# Swaps in an antibody Fv against archaeal thioredoxin

The target was an archaeal thioredoxin: MRGEPEKPSIWRDGEVVELNEANFDEAISKASKPVLIDFWAVWCPPCMVMSPIVEELARDYAGRAYFAKVNVDENQRLALRFRVMSIPSFLLFKDGRLIDRVVGAVGRGGLEAMLRRVL

The starting Fv, with each chain numbered sequentially, was: VH: QVQLQQSGAEVKKPGSSVKVSCKASGGTFSRSLISWVRQAPGQGLEWMGGIVPILGTTNYAQKFQGRVTITADESTSTAYMELSSLRSEDTAVYYCAQIGLYQNYLLYWGKGTLVTVSS VL: SYVLTQPPSASGTPGQRVAISCSGSNSNIGSNGVHWYQQLPGAAPKLLIYSNNQRPSGVPDRFSGSNSGTSASLAISRLQSEDEADYYCAAFDHLLLIFVFGGGTKVTVL

Backbone model:
Amino acid sequence: MRGEPEKPSIWRDGEVVELNEANFDEAISKASKPVLIDFWAVWCPPCMVMSPIVEELARDYAGRAYFAKVNVDENQRLALRFRVMSIPSFLLFKDGRLIDRVVGAVGRGGLEAMLRRVL
Amino acid sequence: QVQLQQSGAEVKKPGSSVKVSCKASGGTFSRSLISWVRQAPGQGLEWMGGIVPILGTTNYAQKFQGRVTITADESTSTAYMELSSLRSEDTAVYYCAQIGLYQNYLLYWGKGTLVTVSS
Amino acid sequence: SYVLTQPPSASGTPGQRVAISCSGSNSNIGSNGVHWYQQLPGAAPKLLIYSNNQRPSGVPDRFSGSNSGTSASLAISRLQSEDEADYYCAAFDHLLLIFVFGGGTKVTVL
């Protein structure tokens, strides 16, 4: 059966995708791989330390996991929904469900330990 | 430097409620975690719950779920802790404490508010 | 009971070294580090050590912290009479989404 062409996925292997209140639910429901999401803010120095690490992981795990970020200043309802009490917070989703979180500048090793739980 | 000014001591009857205030000055109230910690006479420190004012995010220790409500008023830089259904074992000094949103330790402490619950 | 475990007391004479242990789990000390608070009689707690081994400005260098796995230790070298206080370890627990404390250690200077 032919219908309208499927809308391109927001997910791009090797890249950190920006999520917001408008695209979050569809993005998570359509993710065919585990998703690691960085909740951050521009005034958060440890978030800036972790940002290039997340970008590096996105490249190294291309094809195996998706990576995203959420700016909490611009997406306060998402932060409230997921009970973000500290930043950076890293939330791991699989099959549309939140399955793990870690808090703080845990470094590359901390995020890889998290990813190993689902890969 | 942050200063935390707490409301005065209170004497309450069992079954009633108490609401303790904590006014912050000299800091970044909205972008912080405001926590409430209590200490019964001769006992240790017990974290009750906290709020991130800019996000509205709250979390409570399981022991206090259903009895504690923590709120914040950003316009006055004041946090409140209300504990209901008071019992004699709720007699304690109640401290507020504050940290920045990207930190995970309690840096600034109020002087405490003694709440005595007696018949 | 407390999520983190500390001995209830420790003692030493002036000039000695006293160490206080703190035991937790991977979801608190192991992943998020440990912090130490000093509480002098009648006072609010004061941050003594943060992030395992960092001293805030104004804390003497005779206070030091260390950690291994899910355990941590506060050491007080060159013990002085003013060090007589209660000492608490604390950590964020990322599974419970709360801060957890040890039961406190009363340090007595003999």

Every structure and outcome here was predicted by a model, and none was measured in an experiment.

1. The first mutant was heavy Y102F, in CDR-H3, where the tyrosine lay against target C44, P45, P46 and I87. In this binder, the swap left predicted binding about the same, and the starting design remained the incumbent. The phenylalanine kept those contacts and added target W43. The ring probably did the work on this largely nonpolar patch, with little help from the hydroxyl.

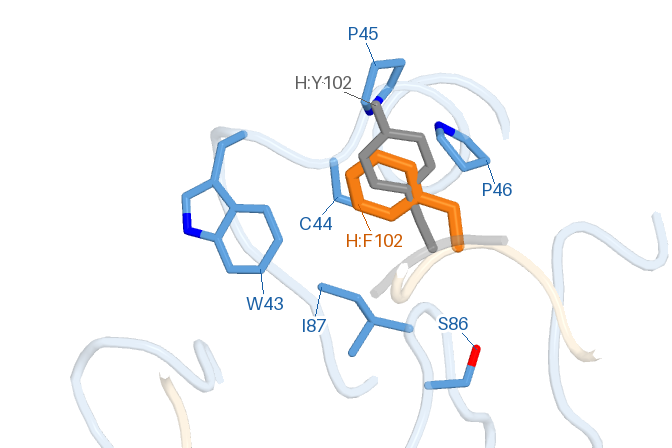
Heavy Y102F, with the old side chain in gray, the new one in orange, and target W43, C44, P45, P46, S86 and I87 in blue. Dashes in these pictures mark polar contacts in a single prediction; the discussion ignores those that don't recur across predictions.

2. Heavy I51P changed a CDR-H2 residue that only grazed target M85. Per the model, the swap probably lowered affinity for the target, and it was set aside. The mutant could not be placed on the target with confidence. Proline restricts the backbone and removes an amide hydrogen, so it may have distorted the start of the loop.

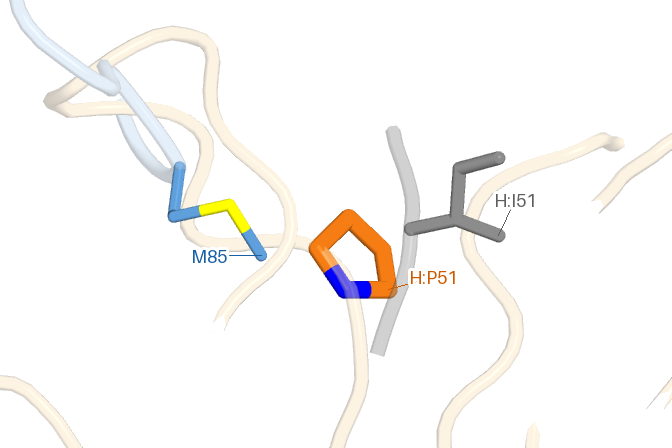
Heavy I51P near target M85, with the mutant laid onto the incumbent's pose.

3. Light F99Y added a hydroxyl to a CDR-L3 ring that had no stable contact with the target. After the swap, the binder was predicted to bind much as before, so the incumbent stayed. The tyrosine did not engage the target either, which probably explained the lack of effect.

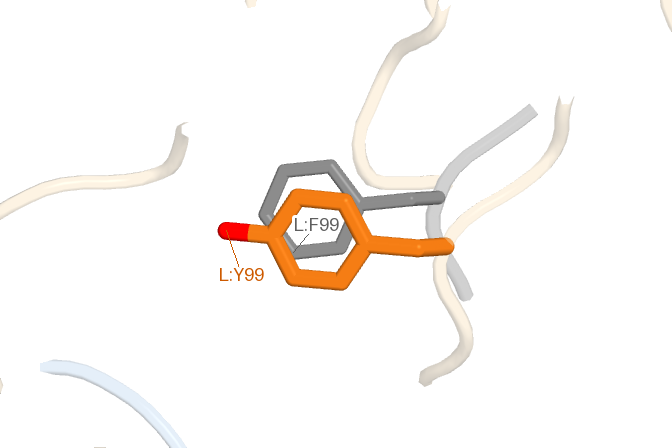
Light F99Y, with no target residue close enough to be drawn.

4. Heavy G50Y put a large ring in place of a CDR-H2 glycine that lay just within reach of target M85. Once the swap was introduced, the modelled interaction weakened, and the glycine was retained. No reliable pose emerged to show new contacts. One possible reason was a lack of room for a side chain at the base of this loop.

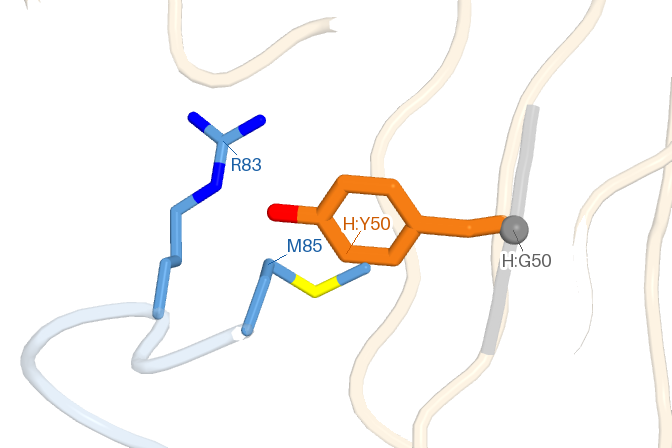
Heavy G50Y near target R83 and M85, with the mutant laid onto the incumbent's pose.

5. Heavy L101A shortened a CDR-H3 leucine that rested on target W43, S86 and I87. Its backbone also made hydrogen bonds to target S86 and the backbone of target I87. Predicted affinity after the swap was reduced, and the leucine stayed. The model gave no dependable placement for the mutant. Alanine can make the same backbone bonds, so the loss suggested that the leucine's nonpolar bulk mattered, perhaps also by holding those bonds in position.

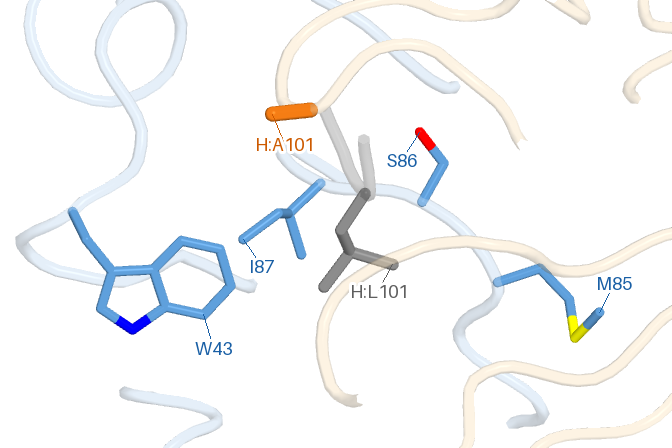
Heavy L101A near target W43, M85, S86 and I87, with the mutant laid onto the incumbent's pose.

6. Heavy I54M replaced a CDR-H2 isoleucine that only brushed target D73 and Q76. Benchmarked against the incumbent, the mutant ranked far higher for predicted binding and took its place. The methionine packed against target W43, V72, D73 and Q76. Elsewhere, heavy L55 gained contact with target V84, and light H94 with target V103. Isoleucine branches right beside the backbone, whereas methionine is longer and more flexible, which probably let it settle against the target's tryptophan and valine.

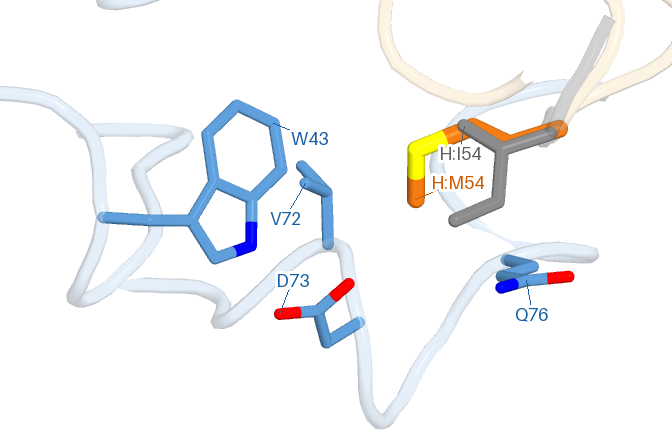
Heavy I54M with target W43, V72, D73 and Q76.

7. Heavy L55F altered the next CDR-H2 residue, which in the incumbent touched target Q76, A79 and V84. In this binder, the swap boosted predicted binding, making heavy I54M/L55F the incumbent. The phenylalanine held the same partners and also reached target V72, while light H94 lost a contact with target V102. The larger ring probably filled more of the mostly nonpolar surface between the target's helix and its flanking loops.

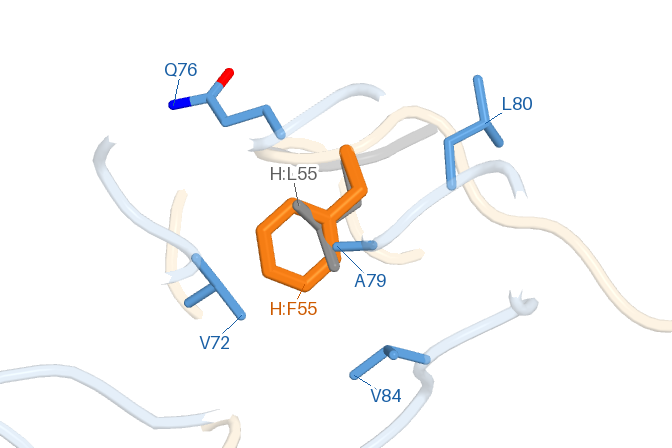
Heavy L55F with target V72, Q76, A79, L80 and V84.

8. Heavy M54L exchanged the methionine, which now lay against target W43, D73 and Q76. Per the model, the swap probably made little difference to affinity, and the methionine was kept. Leucine held on to target W43 and Q76 but not D73, while light H94 gained contact with target V102 and a hydrogen bond to the backbone of target R101. Sulfur therefore seemed dispensable. What leucine shared with methionine, and isoleucine lacked, was a nonpolar chain unbranched at its first carbon, which may have eased the fit.

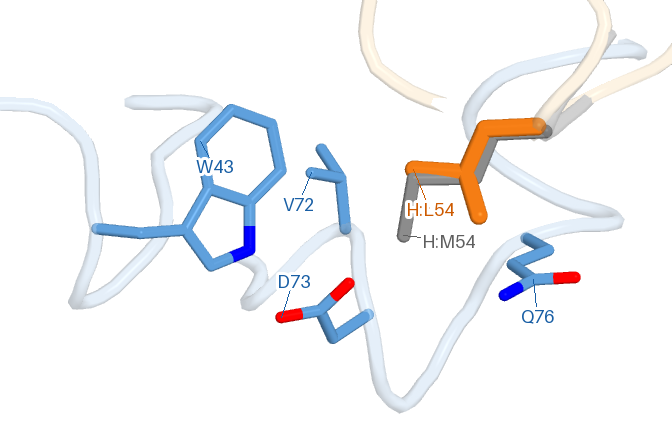
Heavy M54L with target W43, V72, D73 and Q76.

9. Heavy R31I replaced the CDR-H1 arginine that leaned on target W43. After the swap, the binder was predicted to bind far more loosely, and the arginine stayed. The mutant's pose was too uncertain to interpret. Arginine can lay its long chain and flat, charged tip along a tryptophan ring, and a short, branched isoleucine probably could not imitate this despite being more hydrophobic.

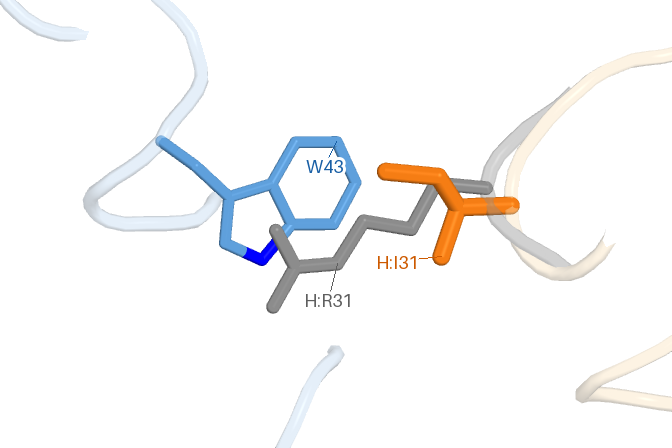
Heavy R31I near target W43, with the mutant laid onto the incumbent's pose.

10. Heavy T57W enlarged a CDR-H2 threonine that touched target R83 and M85 and hydrogen-bonded to the backbone of target V84. Once the swap was introduced, the computed interaction weakened greatly, and the incumbent stood. The tryptophan kept those contacts and added target L80. Heavy I99 also reached target M85, heavy N104 reached target V103, and heavy Y102 hydrogen-bonded to the backbone of target W43. However, heavy M54 lost target D73 and Q76, and heavy N59 lost target M85. The bulky ring probably shifted CDR-H2, at a cost the new contacts did not repay.

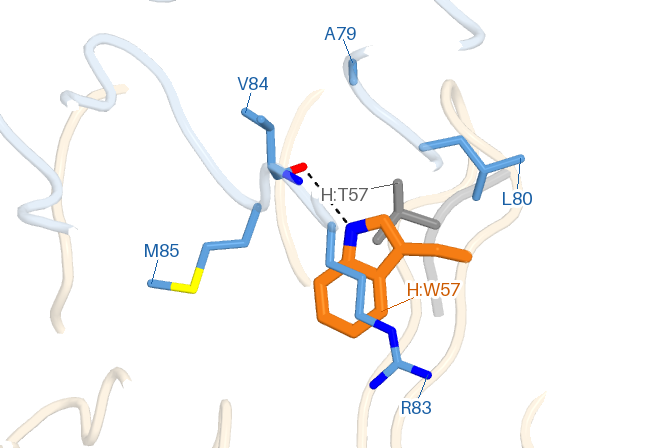
Heavy T57W with target A79, L80, R83, V84 and M85.

11. Heavy M54H put an imidazole ring where the methionine met target W43, D73 and Q76. Expected affinity after the swap was sharply reduced, so the methionine remained. No trustworthy pose was found. Histidine is stiffer and more polar than methionine or leucine, and it may have been a poor match for a partly buried spot beside the target's tryptophan.

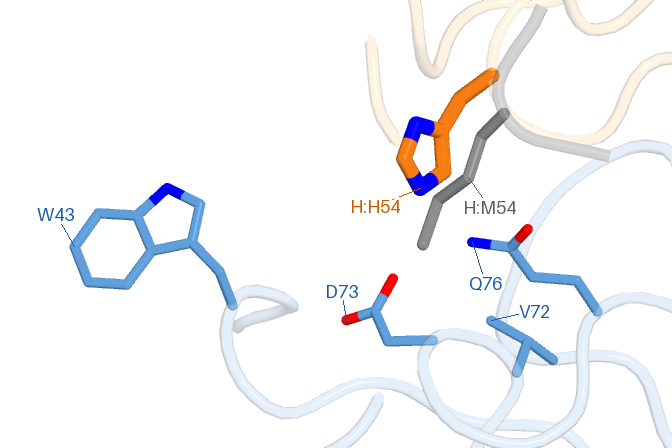
Heavy M54H with target W43, V72, D73 and Q76.

12. Heavy T58P changed a CDR-H2 threonine that made only glancing contact with target R83. Set against the incumbent, the mutant ranked far lower for predicted binding and was dropped. The proline likewise only skimmed target R83, but heavy M54 lost target W43, D73 and Q76. New contacts joined heavy L33 to target M85 and heavy T57 to target L80, and heavy Y102 hydrogen-bonded to the backbone of target W43. Proline probably reshaped the loop, disturbing packing several residues away.

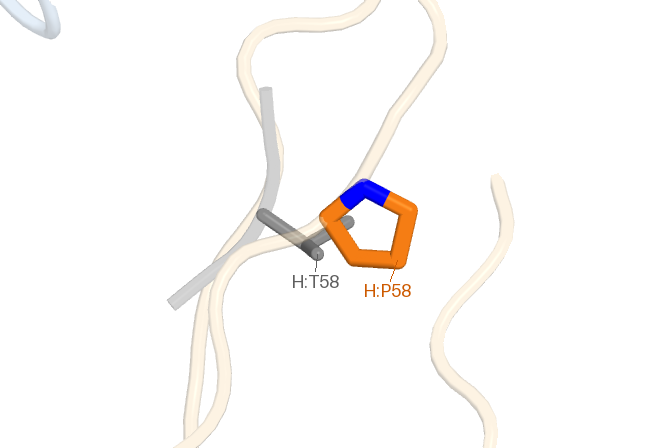
Heavy T58P, with no target residue near enough to be drawn.

13. Heavy G50N gave a modest polar side chain to the glycine at the edge of target M85. In this binder, the swap reduced predicted binding, and it was not carried forward. The asparagine scarcely touched target M85 either, and light L97 lost its contact with target R101. Since tyrosine had also fared worse than glycine, this position probably had little spare room or depended on glycine's backbone freedom.

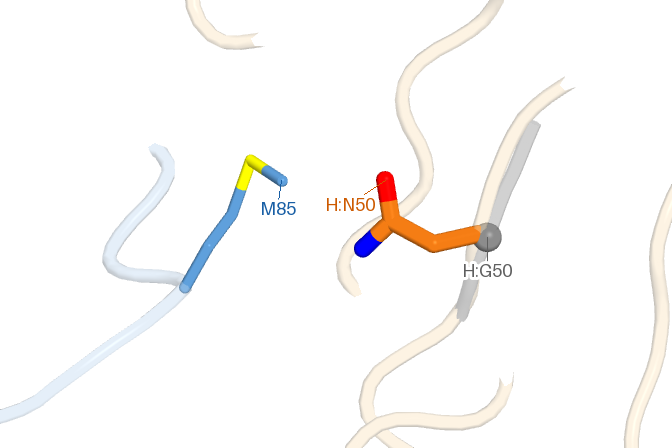
Heavy G50N with target M85.

14. Heavy F55Y added a hydroxyl to the ring that sat against target V72, Q76, A79 and V84. Per the model, the swap probably lowered affinity by a wide margin, and the phenylalanine stayed. The mutant could not be positioned reliably. Leucine and phenylalanine had both been accommodated here, so the hydroxyl may have clashed or been buried without a hydrogen-bond partner. The same chemical difference had hardly mattered at heavy position 102.

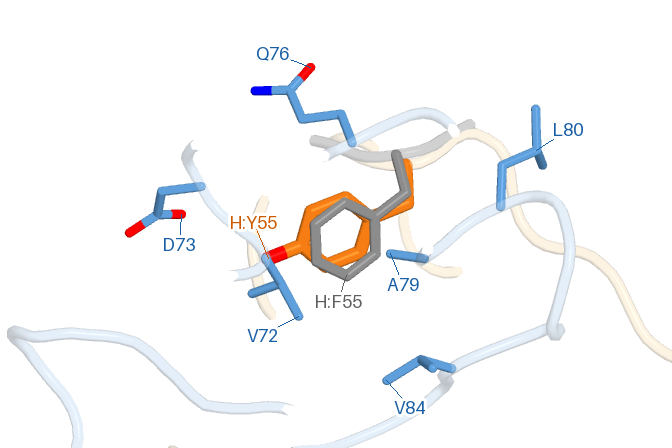
Heavy F55Y with target V72, D73, Q76, A79, L80 and V84.

15. Light L95D placed a negative charge at a CDR-L3 position where the leucine had no lasting contact with the target. After the swap, the binder was expected to bind more loosely, and the incumbent was unchanged. The aspartate made no consistent contact either, so the contacts did not explain this result.

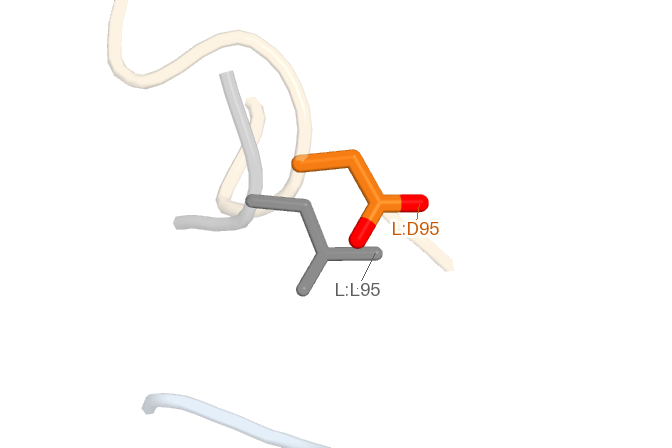
Light L95D, with the incumbent laid onto the mutant's pose and no target residue close enough to be drawn.

The best design overall carried heavy I54M/L55F. It ranked far above the start for predicted binding, and its interface was modelled with confidence.

Its sequence was: VH: QVQLQQSGAEVKKPGSSVKVSCKASGGTFSRSLISWVRQAPGQGLEWMGGIVPMFGTTNYAQKFQGRVTITADESTSTAYMELSSLRSEDTAVYYCAQIGLYQNYLLYWGKGTLVTVSS VL: SYVLTQPPSASGTPGQRVAISCSGSNSNIGSNGVHWYQQLPGAAPKLLIYSNNQRPSGVPDRFSGSNSGTSASLAISRLQSEDEADYYCAAFDHLLLIFVFGGGTKVTVL

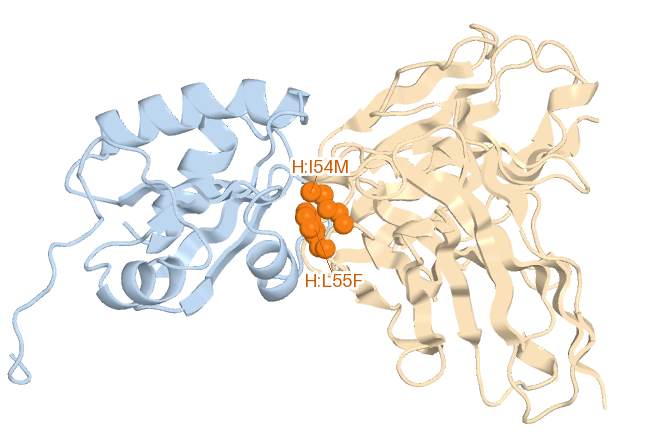
The whole final complex, with the target in pale blue, the binder in pale orange and the heavy I54M/L55F side chains as orange spheres.

The predictions favored an interface carried mainly by the heavy chain, with both gains coming from nonpolar swaps in CDR-H2. Heavy position 54 did best with methionine or leucine against target W43 and Q76. Heavy position 55 did best with phenylalanine against target V72, Q76, A79 and V84. At heavy position 57, a compact threonine bonded to the backbone of target V84 was preferred to tryptophan. Heavy V52 and N59 also touched target M85, heavy N59 hydrogen-bonded to target R83, and light L97 rested on target R101, although no swap tested these positions.

Around target W43, the predictions favored arginine at heavy position 31 and the bulk of leucine at heavy position 101, whose backbone bonded to target S86 and I87. Either tyrosine or phenylalanine served at heavy position 102, over target C44, P45 and P46.

They disfavored proline at heavy positions 51 and 58, tyrosine or asparagine in place of heavy G50, histidine at heavy position 54, tyrosine at heavy position 55 and aspartate at light position 95. Overall, they pointed to snug nonpolar packing from a CDR-H2 loop that kept its shape, and away from swaps that gained contacts elsewhere while pulling heavy M54 off the target.